The starting design is a nanobody that lies across the strands of ribosomal protein S3AE, with its CDR3 reaching the neighbouring helices.

Target sequence: MTPTPALRQPCPPGACDCGREALLENADSDARILRLTRAEEKRLLERLENLESLADLEKMQQRIYEQLGLRVAVAPGFNEVRSMRGMAVQIDTLPGLCRKTRQAIPTAIRRALEKRPEIAYSLLNAHDLFRDT

Starting nanobody: EVQLVESGGGVVQPGRSLRLSCAASGFTFSDYPMHWVRQAPGKGLEWIGNILFGGTTLYNPSLKSLVTISRDDSTNTLYLQMNSLRAEDTAIYYCARDKGPYGVATMRSLAYWGKGTLVTVSS

The two are predicted to dock like this:
């Protein structure tokens, strides 16, 4: 009796070259990223699009790192992040992470900031303390 | 234990360039955002900029034409290149590590600091 797979299905032929199979073949590799199935990815992106606060963003970054091994860092620029365009979002290029997923996660975060500008203002306010010194 | 050691400070003439180094040990350097911060005599802390784990940099806009931050993950070293130095650039320069390998990298998240290296710009 084979347990239900908890791993992401292979990409369609030609869709990406994420290295899923090479990752699975290496017993010493960290394959946590493959737990991000397409259904889990959809839920993750919806959750990120609906961030409620700066604390919520930080909580999600921690969960993504703990559950998937994926680092997501966000840094507002000093004065230039008064628009979301100045926000730096760095995300890993892990084996097993599809390029489209790597692009979609920062997009979801930026969309959340557009929906709730108070989150972006909290980031800018934390940076603005250095402007007043 | 986490250690950050700045070097390369000293007395330089106005208009010259200077590169500071920060040697890091006690953690996986390549995983962390790193920052440069300075404090001029009698002034508060001034954030210079940061560099994220993927090499993306952000700078204090008042300084961005004068500074470049880089990192060499193979030697665990953070760099600050400063050009066209002025007397007002006289300060103690600190490197600092973010508290985690992920999250929001701001001045408030800086958990570990070096002791600083003094740069004096004078004739």
């Amino acid at each position: 009796m084979t347990p239900t797979p908890a791993l992401r299905q292979p990409c369609p032929p030609g869709a990406c070259d994420c290295g899923r199979e090479a990752l699975l073949e290496n017993a010493d590799s960290d394959a946590r990223i493959l737990r991000l199935t397409r259904a889990e990815e959809k839920r993750l992106l919806e959750r990120l699009e609906n961030l409620e606060s700066l604390a919520d963003l930080e909580k999600m970054q921690q969960r993504i790192y703990e559950q998937l091994g994926l680092r997501v860092a966000v840094a507002p620029g000093f004065n230039e992040v008064r628009s979301m365009r100045g926000m730096a979002v760095q995300i890993d290029t892990l084996p097993g992470l599809c390029r489209k997923t790597r692009q979609a996660i920062p997009t979801a975060i930026r969309r959340a900031l557009e929906k709730r500008p108070e989150i972006a203002y909290s980031l800018l306010n934390a940076h603005d303390l250095f402007r007043d010194t | 234990e986490v250690q950050l050691v700045e070097s390369g400070g000293g007395v330089v003439q106005p208009g010259r360039s200077l590169r500071l180094s920060c040697a890091a040990s006690g953690f996986t350097f390549s995983d962390y955002p790193m920052h440069w911060v300075r404090q001029a005599p009698g002034k508060g802390l001034e954030w210079i900029g940061n560099i994220l784990f993927g090499g993306t940099t952000l700078y204090n806009p008042s300084l961005k034409s004068l500074v470049t931050i880089s990192r060499d993950d193979s030697t665990n070293t953070l760099y600050l290149q400063m050009n066209s130095l002025r007397a007002e650039d006289t300060a103690i320069y600190y490197c600092a590590r973010d508290k985690g390998p992920y999250g929001v990298a701001t001045m408030r998240s800086l958990a570990y600091w070096g002791k600083g290296t003094l740069v004096t710009v004078s004739s």

All structures and outcomes here come from computation, and none has been measured. Numbering runs sequentially along each chain, not by an antibody scheme.

In CDR3, G103 and A105 make backbone hydrogen bonds to the target strand carrying V72 and V74, while Y102, V104 and T106 rest against helices. CDR2 covers the strands, CDR1 holds target R71, and framework W47 meets target F78 and H127.

## Step 1

What does T56L+T106D, in CDR2 and CDR3, do to the starting design?

It brings a large predicted loss, and the start remains the current lead. Binder T56 hydrogen-bonds to target Q90, and T106 lies against target P76 and H127; the variant has no reliable placement. Burying aspartate's charge could be costly, but neither mutation is tested alone.

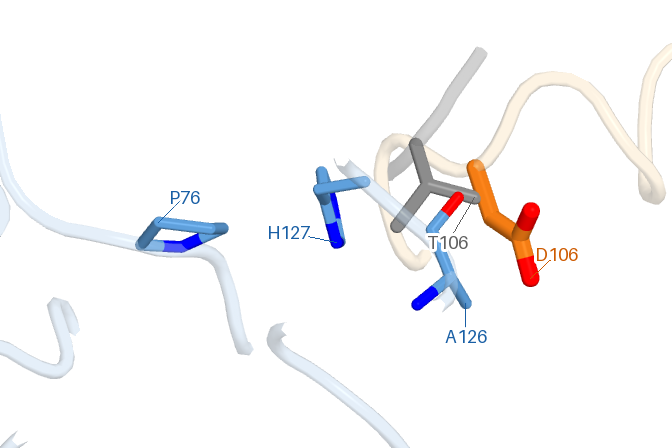
Binder T106D, old side chain gray and new orange, with target P76, A126 and H127 in blue. The close-ups each come from a single predicted structure, whose polar contacts are dashed; only those that persist from model to model count as bonds in the text.

## Step 2

How does S30W+F53N, in CDR1 and CDR2, fare?

Predicted binding is weaker, so the pair is dropped. In the current lead, the S30 backbone bonds to target R71, and F53 covers target R71, A73 and Q90 through D92. The variant's position is uncertain, but small, polar asparagine plausibly replaces that ring poorly.

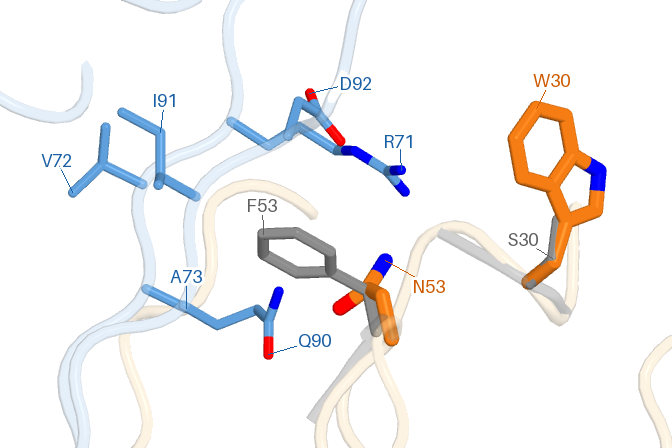
Binder S30W+F53N laid onto the earlier design's pose, with target R71, V72, A73, Q90, I91 and D92.

## Step 3

What follows from M34I+G100K, in CDR1 and CDR3?

A large predicted gain makes this the current lead. Neither position steadily touches the target before or after. Elsewhere, binder W47 gains target G77, Y102 reaches target R71, and the G54 backbone bonds to target Q90. The loops may settle differently, though the contacts do not show which mutation matters.

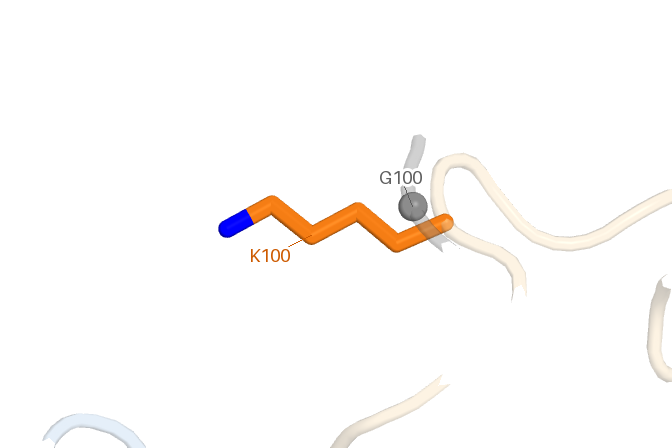
Binder G100K, with no target residue close enough to draw.

## Step 4

How does CDR2 respond to G54Q?

The variant is expected to be a weaker binder and is set aside. Glutamine only grazes target D92 and T93, the backbone bond to target Q90 disappears, and binder W47 and L52 lose contacts. Glycine's flexibility may suit this loop.

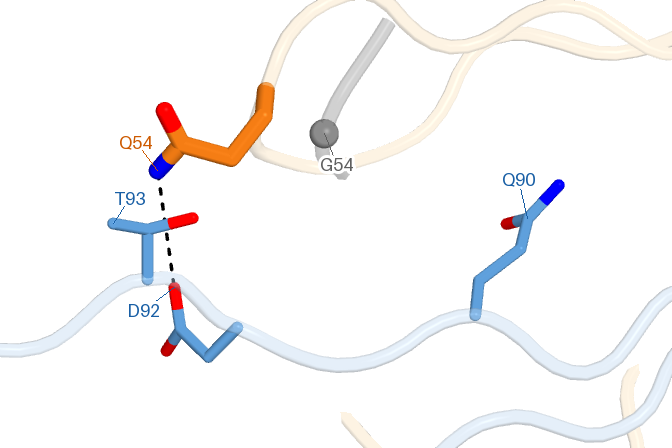
Binder G54Q with target Q90, D92 and T93.

## Step 5

What happens with V104Y+A105V in CDR3?

The pair is predicted to weaken binding greatly and is discarded. Binder V104 nestles among target L54, L57, E58 and L123, while A105 pairs with the backbone of target V74. The variant cannot be placed confidently; the larger side chains may overfill this space.

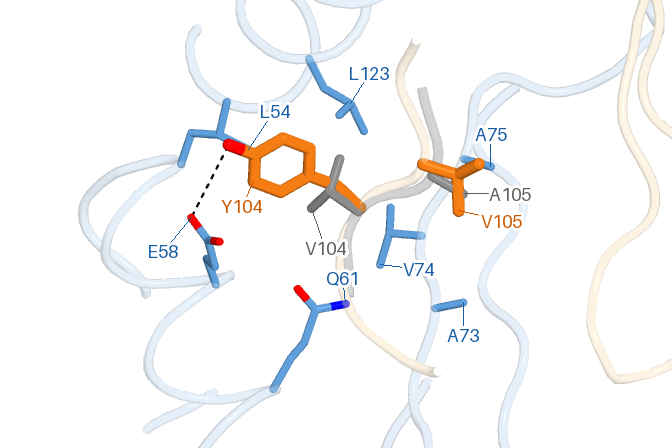
Binder V104Y+A105V with target residues including L54, E58, V74 and L123.

## Step 6

And V104I+A105P at the same positions?

Predicted binding is much weaker, leaving the current lead in place. I104 keeps valine's hydrophobic neighbours, but P105 touches target A75 instead of bonding to target V74. Proline has no backbone NH to donate, making it the likelier cause.

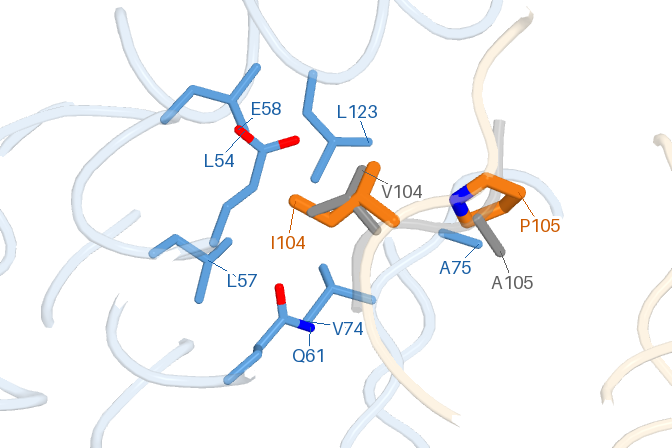
Binder V104I+A105P with target residues including L54, L57, V74 and A75.

## Step 7

Where does L58Y+G103F, in CDR2 and CDR3, take the design?

It gives a large predicted loss and is dropped. Binder L58 lies on target A75, G77 and A88, and the G103 backbone bonds to target Q61, V72 and V74. No dependable pose emerges for the variant, but such a close backbone approach probably leaves little room for a ring.

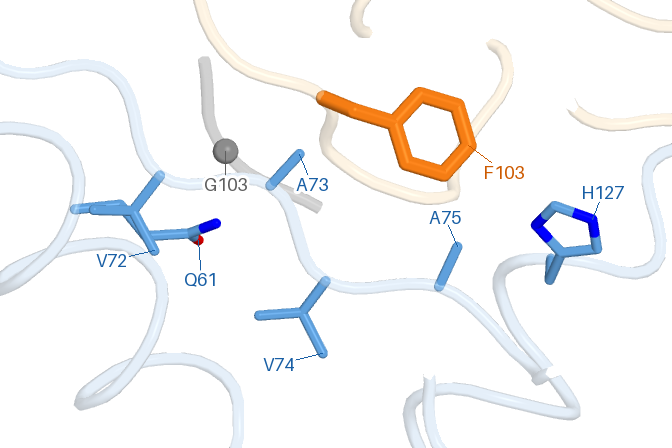
Binder G103F with target residues including Q61, V72 and V74.

## Step 8

What is the effect of T57S in CDR2?

It is predicted to weaken binding, so threonine stays. The backbone bond from binder T57 to target N79 is lost, and serine makes no lasting contact, although other binder residues gain some. Threonine's branched side chain may help hold the backbone in position.

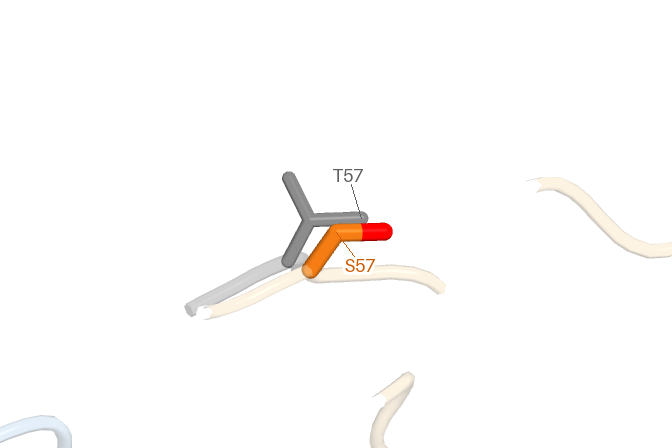
Binder T57S, with no target residue near enough to show.

## Step 9

How do G54Q+A105P behave together?

This is expected to be a much weaker binder and is not kept. Here Q54 retains the backbone bond to target Q90 and adds a hydrogen bond to target I91, while P105 loses the pairing with target V74. New CDR2 contacts apparently cannot offset that disruption.

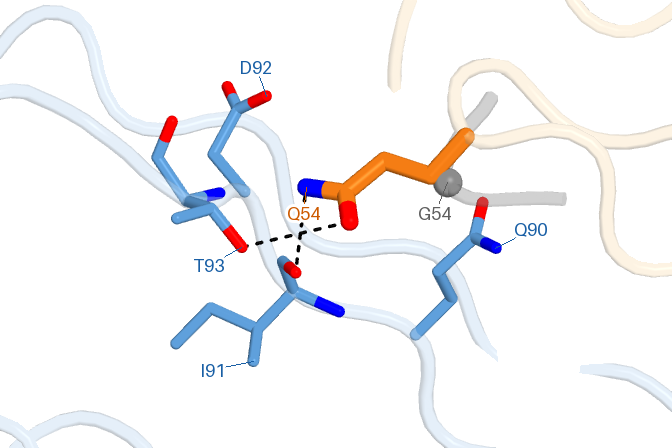
Binder G54Q with target Q90, I91, D92 and T93.

## Step 10

What comes of D31E+T56L, in CDR1 and CDR2?

Predicted binding is stronger, and both mutations join the current lead. E31 keeps the backbone bond to target R71 but loses the salt bridge, while binder S30 gains a backbone bond to that arginine. L56 trades hydrogen bonds with target R82 and Q90 for packing against R82. Leucine may suit arginine's long hydrocarbon stem, though the two mutations' contributions cannot be separated.

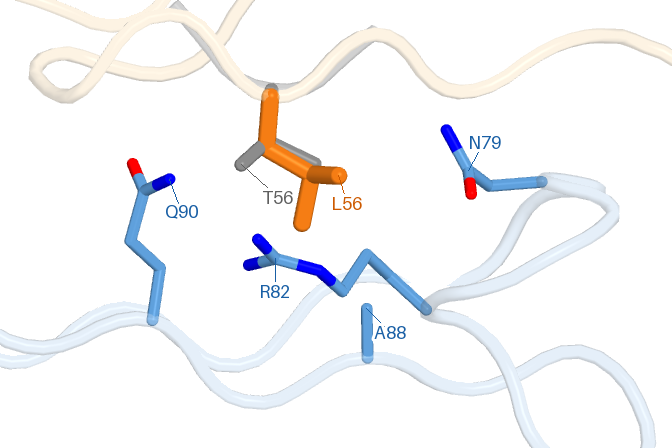
Binder T56L with target N79, R82, A88 and Q90.

## Step 11

What does P33F do in CDR1?

It is predicted to strengthen binding and is carried forward. Proline has no stable target contact, whereas phenylalanine reaches target A73, probably covering nonpolar strand surface. Nearby contacts shift: binder L56 gains target Q90, L52 leaves target A75 and Q90, and binder S30 loses its bond.

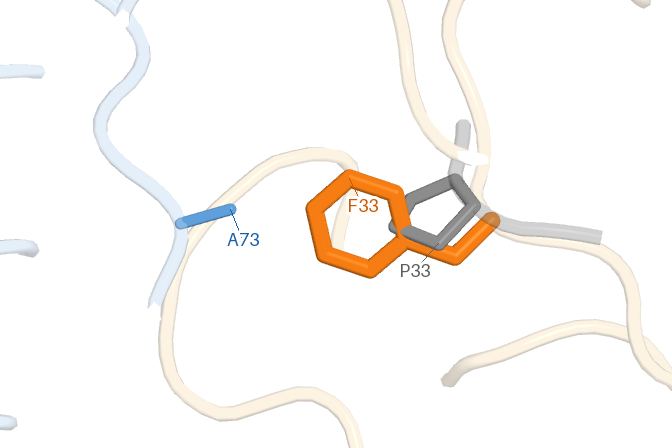
Binder P33F with target A73.

## Step 12

How does CDR3 take Y102F+M107A?

The predicted loss is large, so neither is adopted. F102 keeps tyrosine's contacts with target Q61, Q62, Y65 and R71. A107 retains a backbone bond to target H127 but exchanges methionine's packing against target H127 and L129 for target F130. Losing the long side chain may be responsible, though the missing tyrosine hydroxyl could also matter.

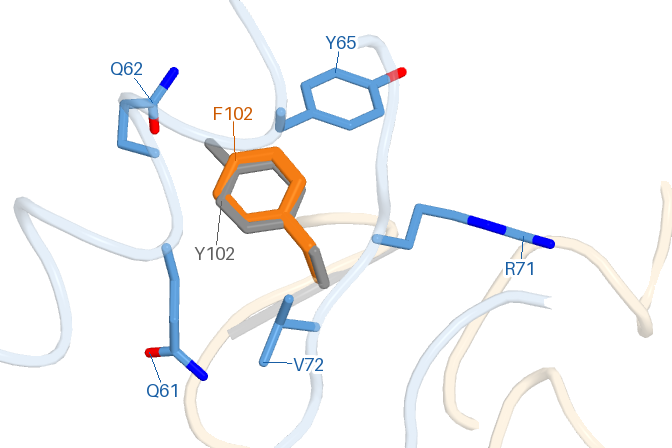
Binder Y102F with target Q61, Q62, Y65, R71 and V72.

## Step 13

What about A105P alone?

Predicted binding is far weaker, and alanine stays. Proline again rests against target A75 and gives up the backbone bond to target V74. This isolates the mutation shared by steps 6 and 9, supporting the inference that the strand pairing needs an NH here.

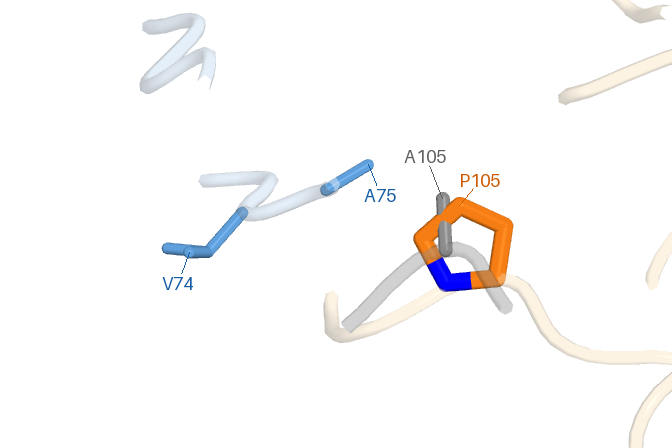
Binder A105P with target V74 and A75.

## Step 14

How does L58Y+T106V, in CDR2 and CDR3, compare?

Predicted binding is about unchanged, and the current lead stands. Y58 keeps leucine's contacts and adds a hydrogen bond to target Q90. V106, shaped like threonine, keeps target P76, L123, A126 and H127. Both seem tolerated, unless their effects cancel, which points toward G103F as the trouble in step 7.

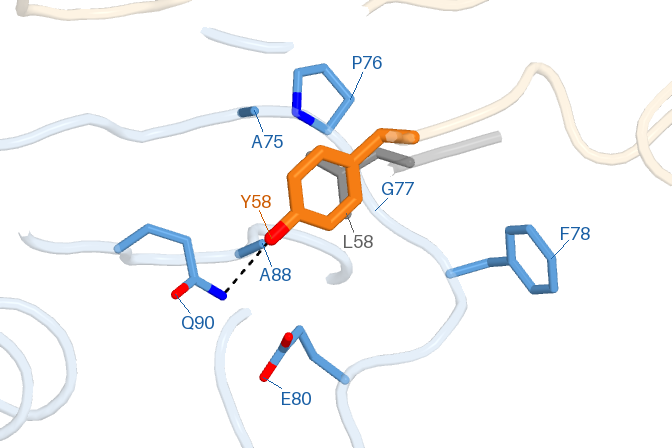
Binder L58Y with target residues including A75, G77, A88 and Q90.

## Step 15

What results from F53M in CDR2?

The variant is expected to be a far weaker binder, so phenylalanine remains. Binder F53 spans target R71 through A73 and Q90 through D92; with methionine, no convincing pose is found. Hydrophobicity alone seems insufficient, and a flat, rigid ring may bridge these strands better.

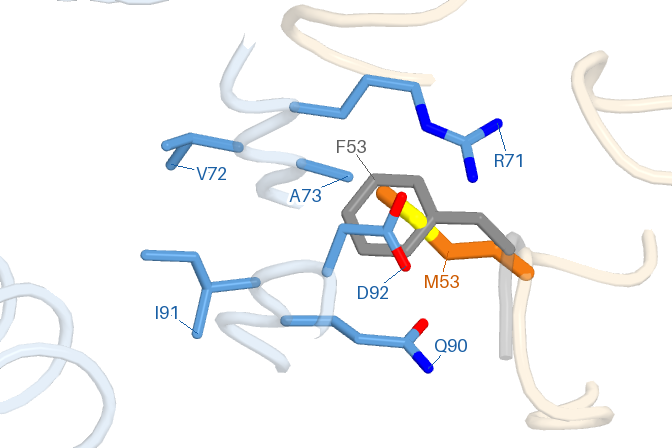
Binder F53M with target R71, V72, A73, Q90, I91 and D92.

## Step 16

What does F53Y+Y102R bring to CDR2 and CDR3?

It is predicted to weaken binding sharply and is not retained. It adds a hydroxyl to the ring bridging the target strands and puts a positive charge where binder Y102 meets target Y65 and R71. Crowding or repulsion is plausible, but the variant's uncertain placement leaves the cause open.

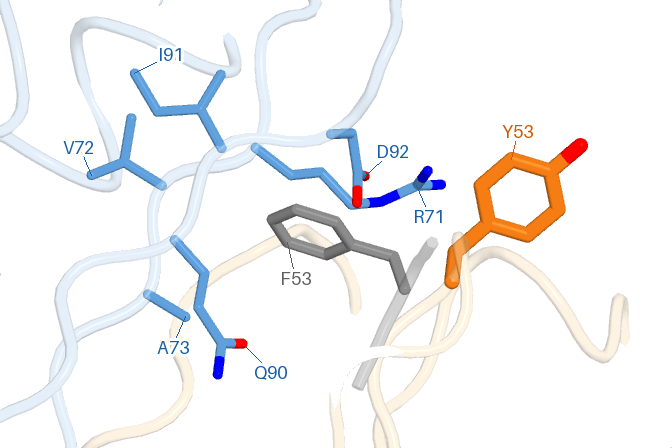
Binder F53Y with target R71, V72, A73, Q90, I91 and D92.

## What the predictions favor

The best design overall is the one from step 11, carrying D31E+P33F+M34I+T56L+G100K, and it is expected to be a much stronger binder than the start.

Final sequence: EVQLVESGGGVVQPGRSLRLSCAASGFTFSEYFIHWVRQAPGKGLEWIGNILFGGLTLYNPSLKSLVTISRDDSTNTLYLQMNSLRAEDTAIYYCARDKKPYGVATMRSLAYWGKGTLVTVSS

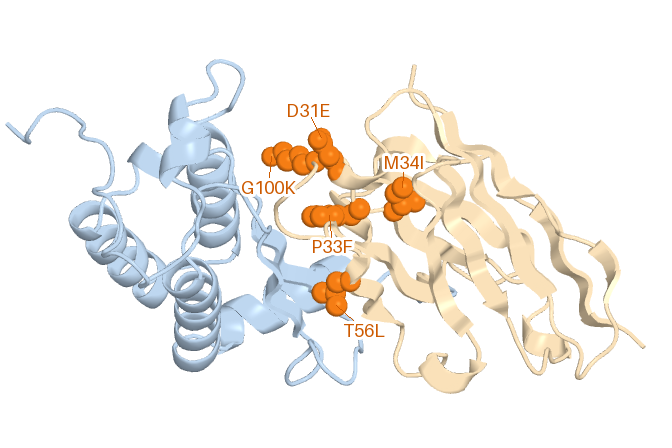
The final complex, target pale blue and binder pale orange, with side chains that differ from the start as orange spheres.

The predictions favor a CDR3 whose backbone pairs with target V72 and V74 through small residues, binder G103 and A105. Around them, aromatic Y102, compact V104, threonine or valine at 106, and long M107 cover the target's helices.

Over the strands, they favor phenylalanine at binder positions 33 and 53, supported by G54, T57 and leucine or tyrosine at 58. M34I+G100K and D31E+T56L are supported only as pairs.

They argue against proline at binder position 105, methionine at 53, glutamine at 54 and serine at 57. Less certainly, because the mutations come in pairs, they also disfavor large rings at 103 or 104, charge at 102 or 106, and a shortened side chain at 107.